Designing an antibody Fv against a GCN5-related N-acetyltransferase

The target, whose residues carry no prefix, is a GCN5-related N-acetyltransferase from Cyanophyceae: MLQVTYKTNLDNVDWHQMKSVLRADAFDNGRSHAQLKKSFENSYATCIAYADNQIIGTARVLSDGVCNAYIVDVWTLTIYRRQGIARTMMQIILEKLKGQHVYLTQVASYLFTAQDRLMANS

The starting Fv, numbered sequentially along its heavy (H:) and light (L:) chains, is: VH: EVQLEESGPELVRPGTSVKISCKASGYIFIMYIYGWVKQRPGHGFEWIGDIDFIEGEITNNEKFRGKAILTADTSSSTAYMQLSSLTSEDSAVYFCARDSDDNGGLDYWGQGTSVTVSS VL: DIVLTQAAFSNPVTLGASASISCRSSKSLLHSKGITVRYWYLQKPGQSPQLLIYQSPNKESGAPDRFSGSGSGTDFTLRISRVEAEDVGVYYCAQFFDLTFTFGGGTKLEIK

Computed backbone of the complex, before any changes:
């Protein structure tokens, strides 16, 4: 049975491991471990999924906490796909975003409006 | 109640295109993965591809690259599959199916859309 | 390419007896991480497929308790402990590997 732990704080995150696993899973966009740390630290909300001590999933939010929230860096390690991890991270994140217009920017053709609509779909 | 309702049967000519819809209700549309599966009479199932809104990916079976285009309209909770350059080999029943991500399998299926390509 | 092989027909069974349906992955199946996710579906006549077993051996909550999945490596099996008339249909194994779904050819359950 797969045991997954979800953390919404950044305490004791191994940023070198995050960089390494993202690169190995072809989700690397060129950020160094230090730039990854800065990206997550500047986020309104974060969620990191672990199996044992390995980072296996991420999600983070760019928001002013008031109006618009953009969910970015949504990723699940390929071998752990289709086991509810991404969905769980989204559920955790969305609880923190009630009252805001939420965008999921990884689907270029579609905009998500969990609490509201705006920003047109196409 | 969870529902996936596909568009009705299609009778089309070779060389044309058809677009099949799959309307979801009873849950939050983008929290699931939507797959498309082909079934020909006397044959098993062939996975065509799926669209994953959370991960931001559209994955196609190599066999169907260029044949099937997967899209969706989140405002209407509807997934689409367009089949192009139709031939008799495309005559089949096409299912849309939901993957809850929790089960990792296609746990809920539409009723199927029959496509008949005849000259 | 991964191929899942099933016999087209099960051995005929009487009502109330046990039945087994086998599925085998192709011999060239390799996993860089060794993870293969397996499924079983039933398609009753005139109906859409229904999920019975997910991430084998887990039984789908709506599936009868008499259905169970087992197996490892390249071979996996669906067992039906007490076959009922409503179990008639075609049983498909499926596998998820490397973002790709693959279905077996299906096995028709025969009742004597």
């Amino acid at each position: 049975m797969l045991q997954v732990t979800y953390k919404t704080n950044l305490d004791n995150v191994d940023w070198h491991q995050m960089k390494s696993v993202l690169r190995a899973d072809a989700f690397d966009n060129g950020r160094s471990h230090a730039q990854l740390k800065k990206s997550f630290e500047n986020s309104y909300a974060t969620c990191i999924a672990y199996a044992d001590n390995q980072i296996i999933g991420t999600a983070r939010v760019l928001s002013d906490g008031v109006c618009n929230a953009y969910i970015v860096d949504v990723w699940t390690l390929t071998i752990y796909r289709r086991q509810g991890i991404a969905r769980t991270m989204m559920q955790i994140i969305l609880e923190k975003l009630k009252g805001q217009h939420v965008y999921l920017t990884q689907v270029a053709s579609y905009l998500f409006t969990a609490q509201d609509r705006l920003m047109a779909n196409s | 109640e969870v529902q996936l309702e596909e568009s009705g049967p299609e009778l089309v000519r070779p060389g044309t295109s058809v677009k099949i819809s799959c309307k979801a209700s009873g849950y939050i549309f983008i929290m699931y993965i939507y797959g498309w599966v082909k079934q020909r009479p006397g044959h098993g199932f062939e996975w065509i591809g799926d669209i994953d809104f959370i991960e931001g990916e559209i994955t196609n079976n190599e066999k169907f690259r260029g044949k099937a285009i997967l899209t969706a309209d989140t405002s209407s909770s509807t997934a689409y599959m367009q089949l192009s350059s139709l031939t008799s080999e495309d005559s089949a029943v096409y299912f849309c199916a939901r993957d809850s991500d929790d089960n990792g399998g296609l746990d809920y299926w539409g009723q199927g859309t029959s496509v008949t390509v005849s000259s | 390419d991964i191929v899942l092989t099933q016999a087209a027909f099960s051995n005929p069974v009487t009502l109330g007896a046990s039945a087994s349906i086998s599925c085998r992955s192709s011999k060239s199946l390799l996993h860089s991480k060794g993870i293969t996710v397996r499924y079983w579906y039933l398609q009753k006549p005139g109906q859409s497929p229904q999920l019975l077993i997910y991430q084998s051996p887990n039984k789908e909550s709506g599936a009868p308790d008499r259905f169970s999945g087992s197996g490892s490596g390249t071979d996996f099996t669906l067992r039906i402990s007490r076959v009922e008339a409503e179990d008639v249909g075609v049983y498909y194994c499926a596998q998820f590997f490397d973002l790709t779904f693959t279905f077996g050819g299906g096995t028709k359950l025969e009742i004597k």

All structures and outcomes here are computed predictions, with no measurements behind them.

The first design carries H:I33F/H:E55G/H:D99Y. In the starting Fv, our initial template, H:I33 rests against R82 and H:D99 forms a salt bridge with it. H:E55 lies against W75, pairs with R81 and hydrogen-bonds to T76 and Q106. With these mutations the Fv is likely a far poorer binder than the template. It cannot be placed reliably on the target, so there are no new contacts to read. Removing acidic partners from both arginines while crowding R82 with rings is a plausible cause.

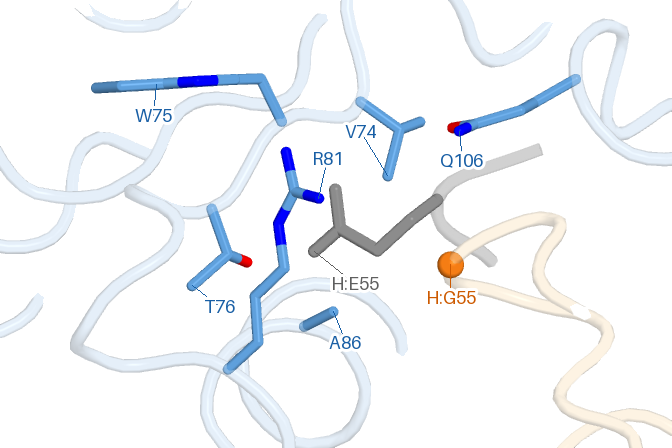
The site of H:E55G beside W75, T76 and R81, with the old side chain gray, the new residue orange and target residues blue. Each close-up shows one of several predicted models, with close polar atoms joined by dashes; the text counts only contacts that most of the models share.

Next comes H:M31F/L:K33N. H:M31 lies against R87 and M90 on a target helix, and L:K33 touches I79. Predicted affinity increases, and this design becomes the template. The pose shifts, H:F31 reaches L94 and L104 while its backbone hydrogen-bonds to R87, and neighboring H:I30 picks up L104 and V107. L:N33 only grazes I79. A rigid ring probably suits this leucine patch, although the two mutations are not tested separately.

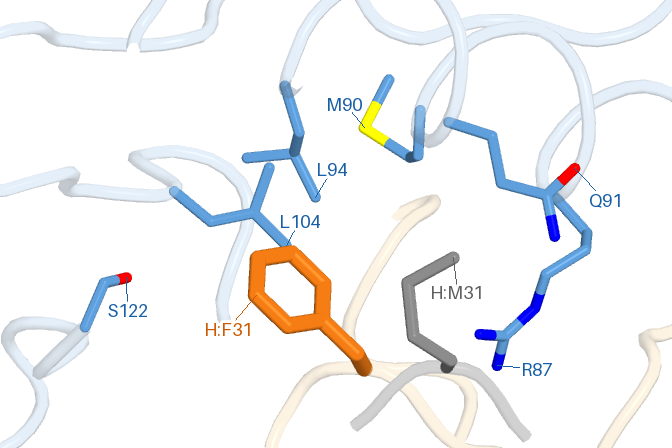
H:M31F with R87, M90, L94 and L104 of the target.

H:I54S/H:G104L changes a CDR-H2 isoleucine that sits on M90 and L104, and a CDR-H3 glycine at the edge of R82. The model estimates that binding is greatly diminished, and it finds no dependable pose. Serine would leave a hydrophobic surface uncovered, and leucine may not fit where the glycine was.

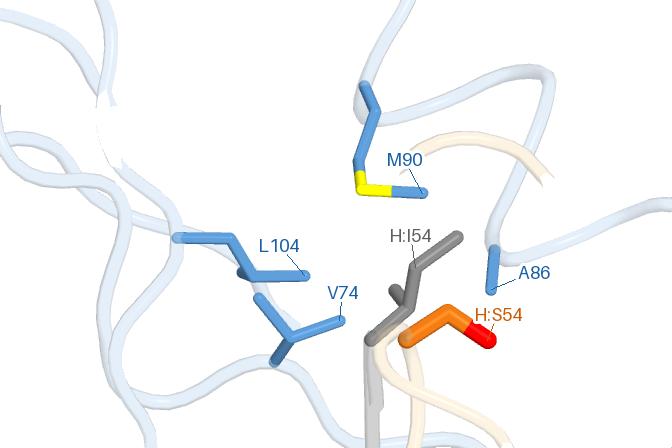
H:I54S with the target's V74, A86, M90 and L104.

H:I54V/H:G56T/H:I58W alters the same isoleucine, along with H:G56, which brushes Q106, and H:I58, which has no lasting contact. The result is likely a poorer binder than the template. H:V54 keeps M90 but loses L104, while H:T56 meets Q106 and H:W58 meets Y110. The added contacts apparently fail to make up for a shorter side chain at H:54 or the loss of a flexible glycine.

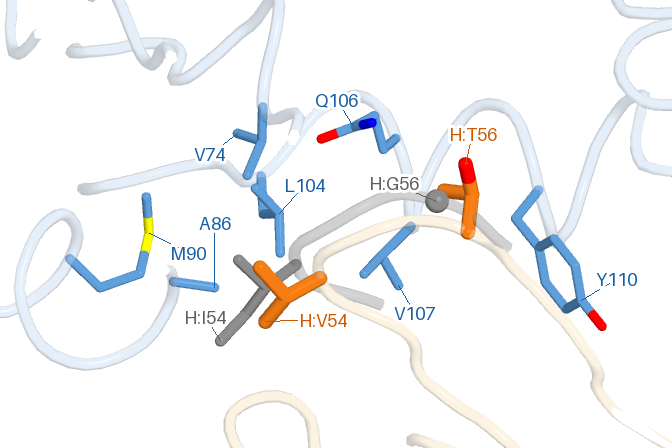
H:I54V/H:G56T near M90, L104 and Q106.

In H:Y32D/L:Y39M, the heavy-chain tyrosine starts out against R87 and the light-chain one just reaches R82. Predicted affinity is maintained, and the template stays. In a shifted pose, H:D32 makes a salt bridge with R87, L:M39 has no stable partner, and H:I30 and H:F53 let go of V107. The new charge pair may simply balance the lost packing.

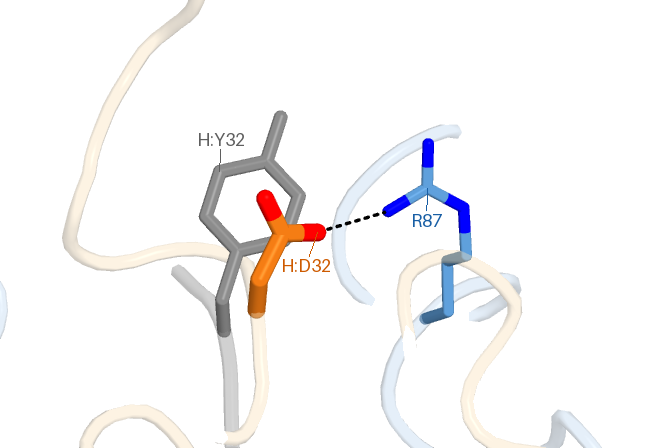
H:Y32D beside the target's R87.

H:E55P/H:D99N replaces two acids. H:E55 lies among W75, T76, R81 and A86, with its hydrogen bonds and its bridge to R81, while H:D99 pairs with R82. The model estimates that these mutations weaken binding. The Fv shifts, and H:P55 retains only contact with R81 and the backbone hydrogen bond to Q106. H:N99 touches R82 but offers it no charge. Both thinner packing at H:55 and a neutral H:99 could contribute.

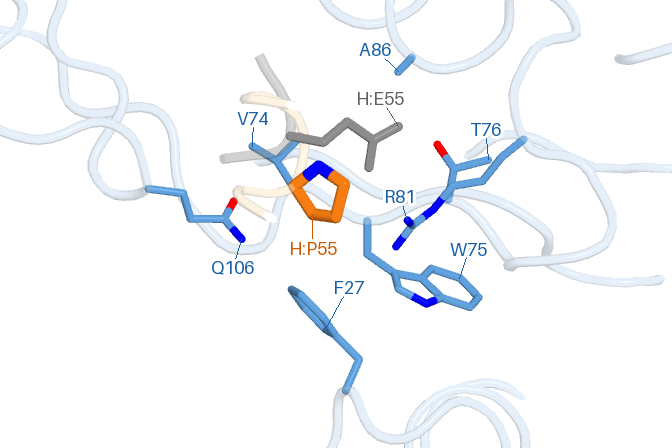
H:E55P among W75, T76, R81, A86 and Q106.

H:G56L/L:F96Y enlarges the glycine near Q106 and adds a hydroxyl to a CDR-L3 ring that rests on R82. This is likely a much poorer binder than the template. H:L56 contacts Q106 and L:Y96 stays on R82, but the pose moves, taking H:I30 off L104 and V107 and H:F53 off V107. A side chain at H:56 may push the loop away from that hydrophobic surface, though the hydroxyl could also be responsible.

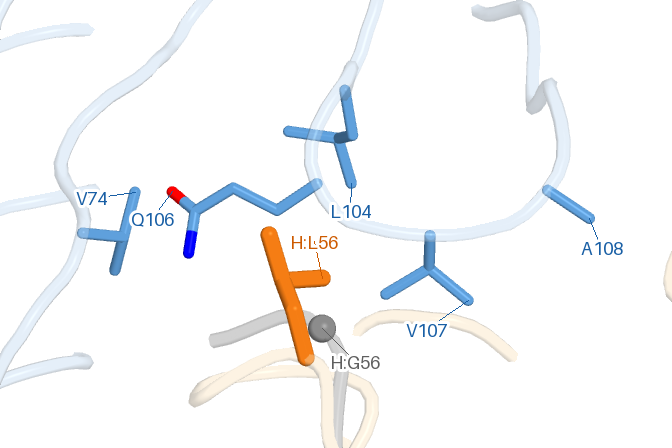
H:G56L with L104, Q106 and V107 of the target.

H:E55S/H:N103M changes the glutamate between W75 and R81, together with a CDR-H3 asparagine that skims R82, Q83 and G84. Computed affinity falls sharply. H:S55 is left with a glancing contact to Q106, and as the pose shifts, H:D102 loses its backbone hydrogen bonds with Q83 and G84. Serine is probably too small to fill the glutamate's place, and the methionine may disturb CDR-H3 as well.

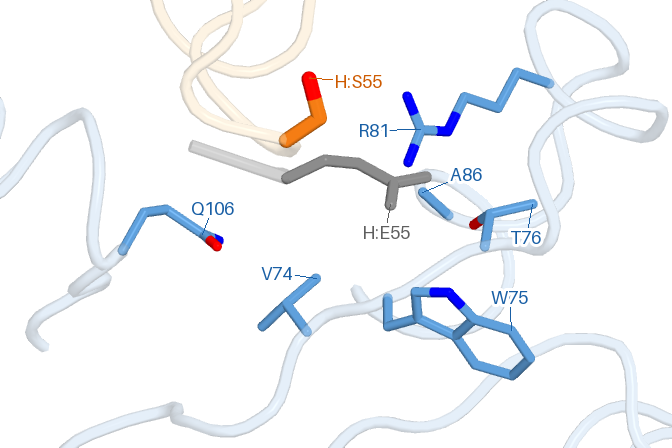
H:E55S with W75, T76, R81 and Q106 around it.

H:G56V/H:D102E/H:N103L combines two lightly engaged positions, near Q106 and the R82 loop, with H:D102, which hydrogen-bonds to the backbone of Q83, G84 and A86. The model estimates a large loss of binding. H:V56 contacts Q106, H:L103 hardly reaches R82, and H:E102 trades the backbone bonds for a salt bridge with R87, while H:D101 takes up backbone bonding instead. The cause is not isolated, but threonine, leucine and valine at H:56 have now all appeared in losing designs, which suggests that the loop prefers glycine.

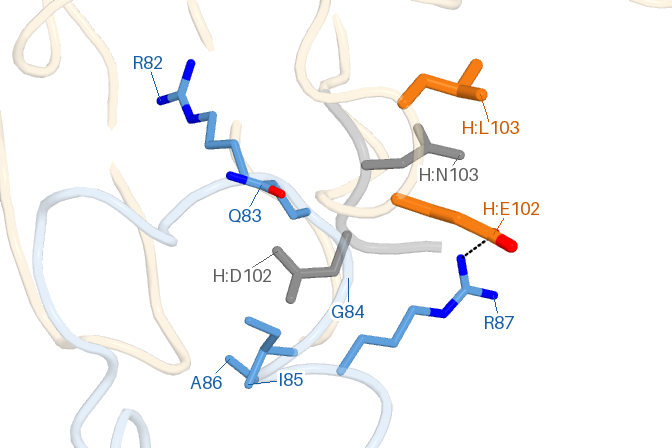
H:D102E/H:N103L along the target stretch from R82 to R87.

In H:Y27F/H:F53E, the tyrosine has no regular contact with the target and the phenylalanine leans on V107. The mutant is likely a weaker binder than the template. H:F27 remains out of contact, and H:E53 leaves V107 and only grazes L104. In the altered pose, H:D52 gains a salt bridge with R87 while H:E55 loses its bridge with R81. Putting a charge beside a hydrophobic surface is the likelier problem.

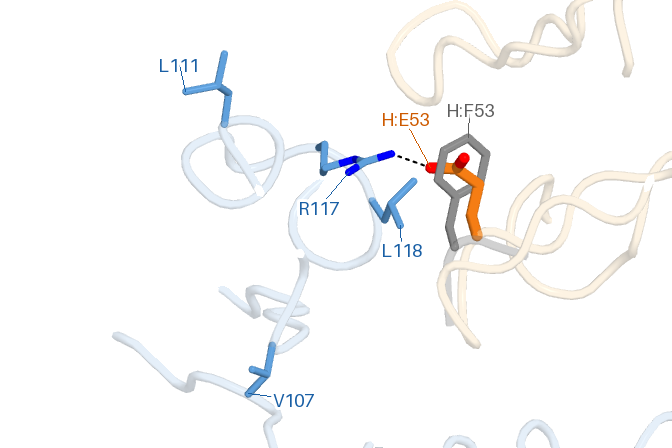
H:F53E with the target's V107, L111, R117 and L118.

L:I35Y/L:F101W enlarges two light-chain residues, which sit against Q83 and R82 respectively. Predicted affinity decreases. L:Y35 still meets Q83, but L:W101 scarcely contacts R82, and the Fv shifts so that H:I30 leaves L104 and V107. There may be too little room for larger rings along this target loop.

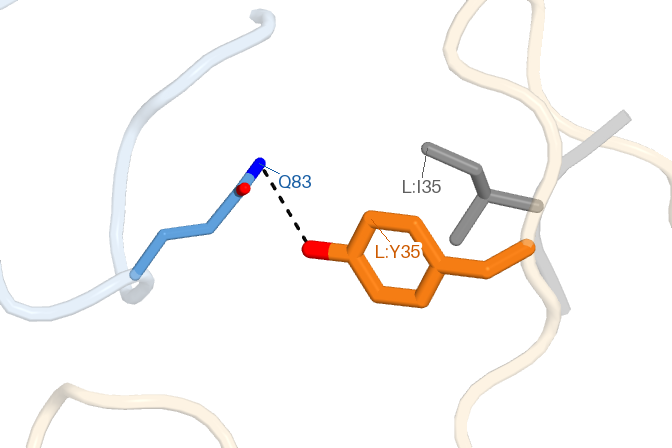
L:I35Y beside Q83, with the old binder laid onto the new pose.

H:Y32W/H:N103I replaces the tyrosine lying on R87 and the asparagine skimming R82 to G84. By the model's estimate, binding is diminished. H:W32 keeps the R87 contact and H:I103 makes little of R82. The pose shifts, and backbone pairing with Q83 and G84 passes from H:D102 to H:D101. These contacts do not clearly explain the loss, though every hydrophobic replacement of H:N103 has come in a poorer design.

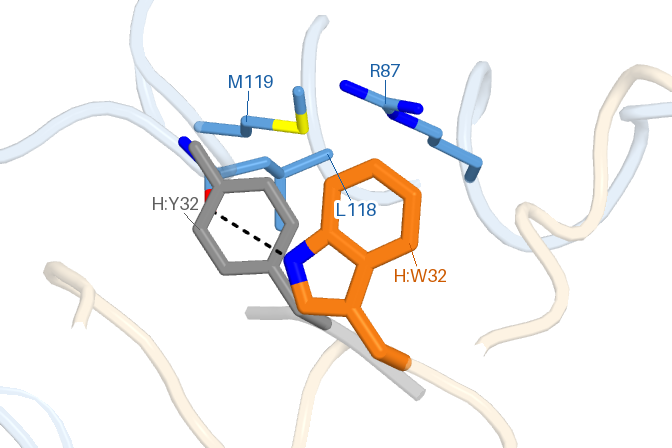
H:Y32W with R87, L118 and M119 of the target.

H:E55L/L:F96L puts leucine in place of both the glutamate that bonds to T76 and R81 and the phenylalanine on R82. This is likely a better binder, and it becomes the template. H:L55 gives up the polar bonds but keeps the packing against W75, T76, R81 and A86, and adds V74. L:L96 stays on R82, and H:D102 gains a salt bridge with that arginine. Filling the pocket at H:55 seems to matter more than charge, since glutamate and leucine have a reach that glycine, proline and serine lack. Some of the gain may still belong to L:F96L.

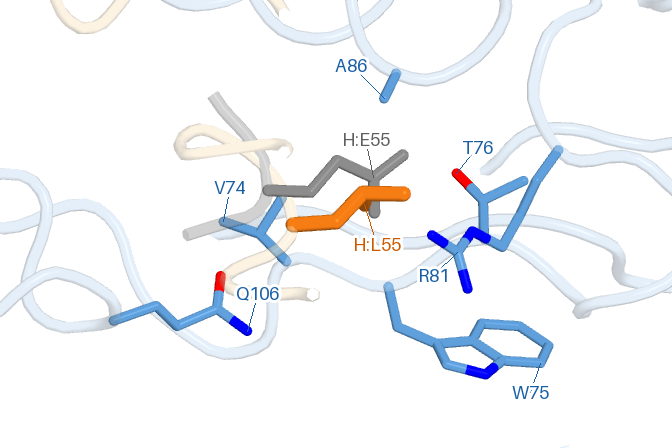
H:E55L among V74, W75, T76, R81 and A86.

In H:Y34I/H:D99E/H:G105A, only the aspartate has a steady target contact beforehand, its salt bridge with R82. Predicted affinity increases, and this design takes over as the template. H:E99 keeps the bridge and also lies against R82, while H:I34 and H:A105 remain off the target. The pose adjusts so that H:D52 pairs with R82 too, H:I54 gains A86, and H:F31 and H:S100 lose backbone hydrogen bonds to R87. The longer acid plausibly helps enclose R82, although the other two mutations may act by reshaping the loops.

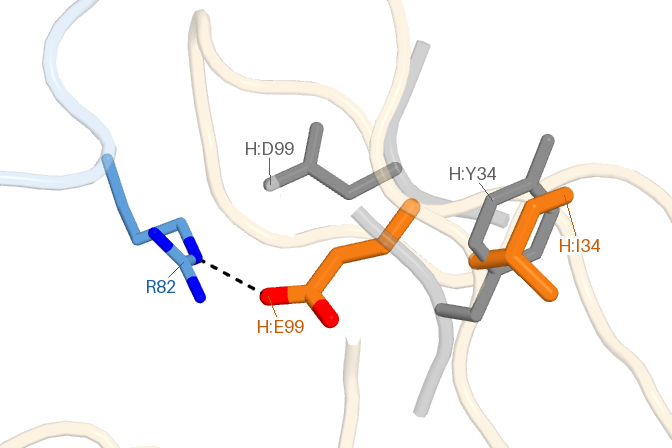
H:Y34I/H:D99E with the target's R82.

H:I33V/H:D102N shortens the isoleucine on R82 and neutralizes an aspartate that, in this template, lies against R87 and forms a salt bridge with it. The model estimates that binding weakens. H:V33 still touches R82, H:N102 moves from R87 to G84, and H:I54 loses A86. Either the missing bridge or a looser fit around R82 could account for it.

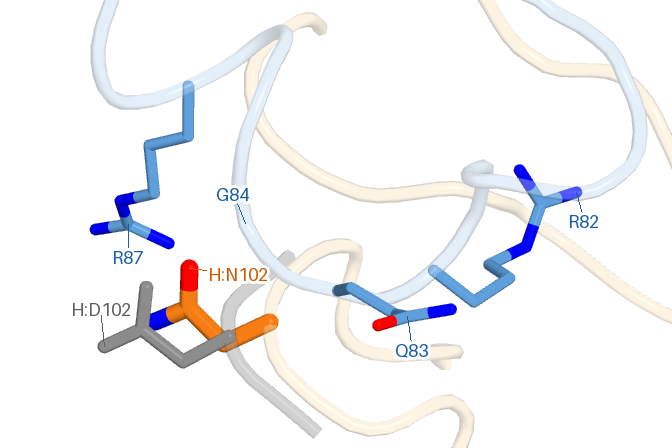
H:D102N with R82, Q83, G84 and R87.

H:D102N/L:H31G changes the same partner of R87, this time with a CDR-L1 histidine that has no persistent contact. The design is likely on par with the template and is not carried forward. H:N102 again settles on G84, L:G31 stays clear of the target, and L:L99 loses T78. The R87 bridge therefore looks dispensable, which points to H:I33V as the likelier cost in the previous design.

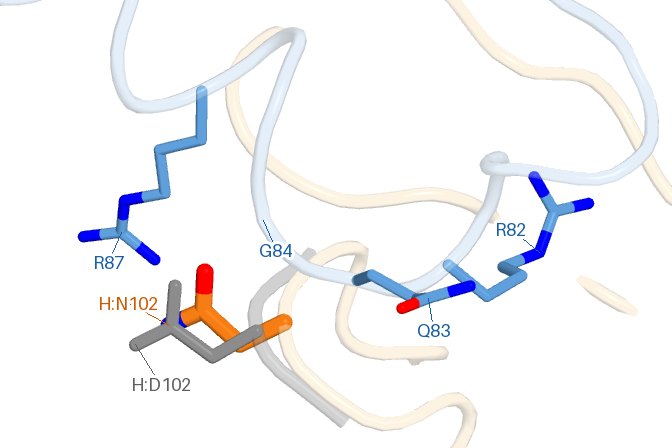
H:D102N near the target's G84 and R87.

H:D102N/L:D98N/L:T100K joins that mutation at the R87 contact to two in CDR-L3, where L:D98 brushes T78 and L:T100 has no stable partner. Computed affinity is maintained, and the template is kept. H:N102 lies on G84, neither new light-chain residue engages the target, and L:N33 loses a hydrogen bond to Q83. Charge at these positions seems to matter little.

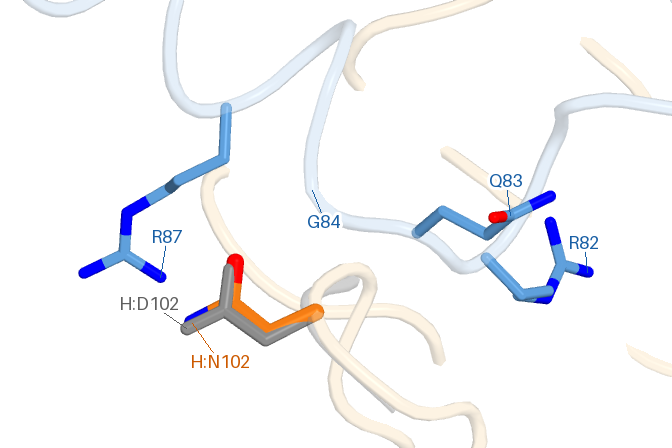
H:D102N alongside R82, Q83, G84 and R87 of the target.

The best design overall is the template carrying H:M31F/H:Y34I/H:E55L/H:D99E/H:G105A/L:K33N/L:F96L. It is predicted to bind far better than the starting Fv, with a confidently modelled interface.

Its sequence is: VH: EVQLEESGPELVRPGTSVKISCKASGYIFIFYIIGWVKQRPGHGFEWIGDIDFILGEITNNEKFRGKAILTADTSSSTAYMQLSSLTSEDSAVYFCARESDDNGALDYWGQGTSVTVSS VL: DIVLTQAAFSNPVTLGASASISCRSSKSLLHSNGITVRYWYLQKPGQSPQLLIYQSPNKESGAPDRFSGSGSGTDFTLRISRVEAEDVGVYYCAQLFDLTFTFGGGTKLEIK

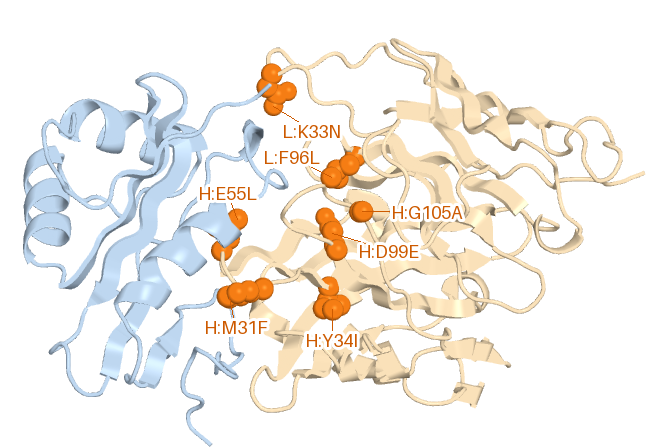
The whole final complex, with the target pale blue, the binder pale orange and side chains that differ from the start as orange spheres.

The predictions favor a binder that surrounds R82 with both charge and packing. The acids H:D50, H:D52 and H:E99 pair with it, while the aliphatic H:I33, L:L96 and L:L99 lie against it. Next door, the backbone of H:D101 pairs with Q83 and G84, and L:N33 and L:I35 also hold Q83. The rest of the interface is largely hydrophobic, and the favored residues are phenylalanine at H:31 for M90 and L94, isoleucine at H:54 for A86 and M90, and leucine at H:55 for the pocket formed by V74, W75, T76, R81 and A86. A salt bridge to R87 appears optional.

Because the mutations came in groups, what to avoid is inferred from their patterns. The predictions disfavor short side chains at H:54 and H:55, a neutral residue at H:99, an acid at H:53, replacement of H:I33 or H:G56, hydrophobic residues at H:103, and larger light-chain rings against R82 and Q83.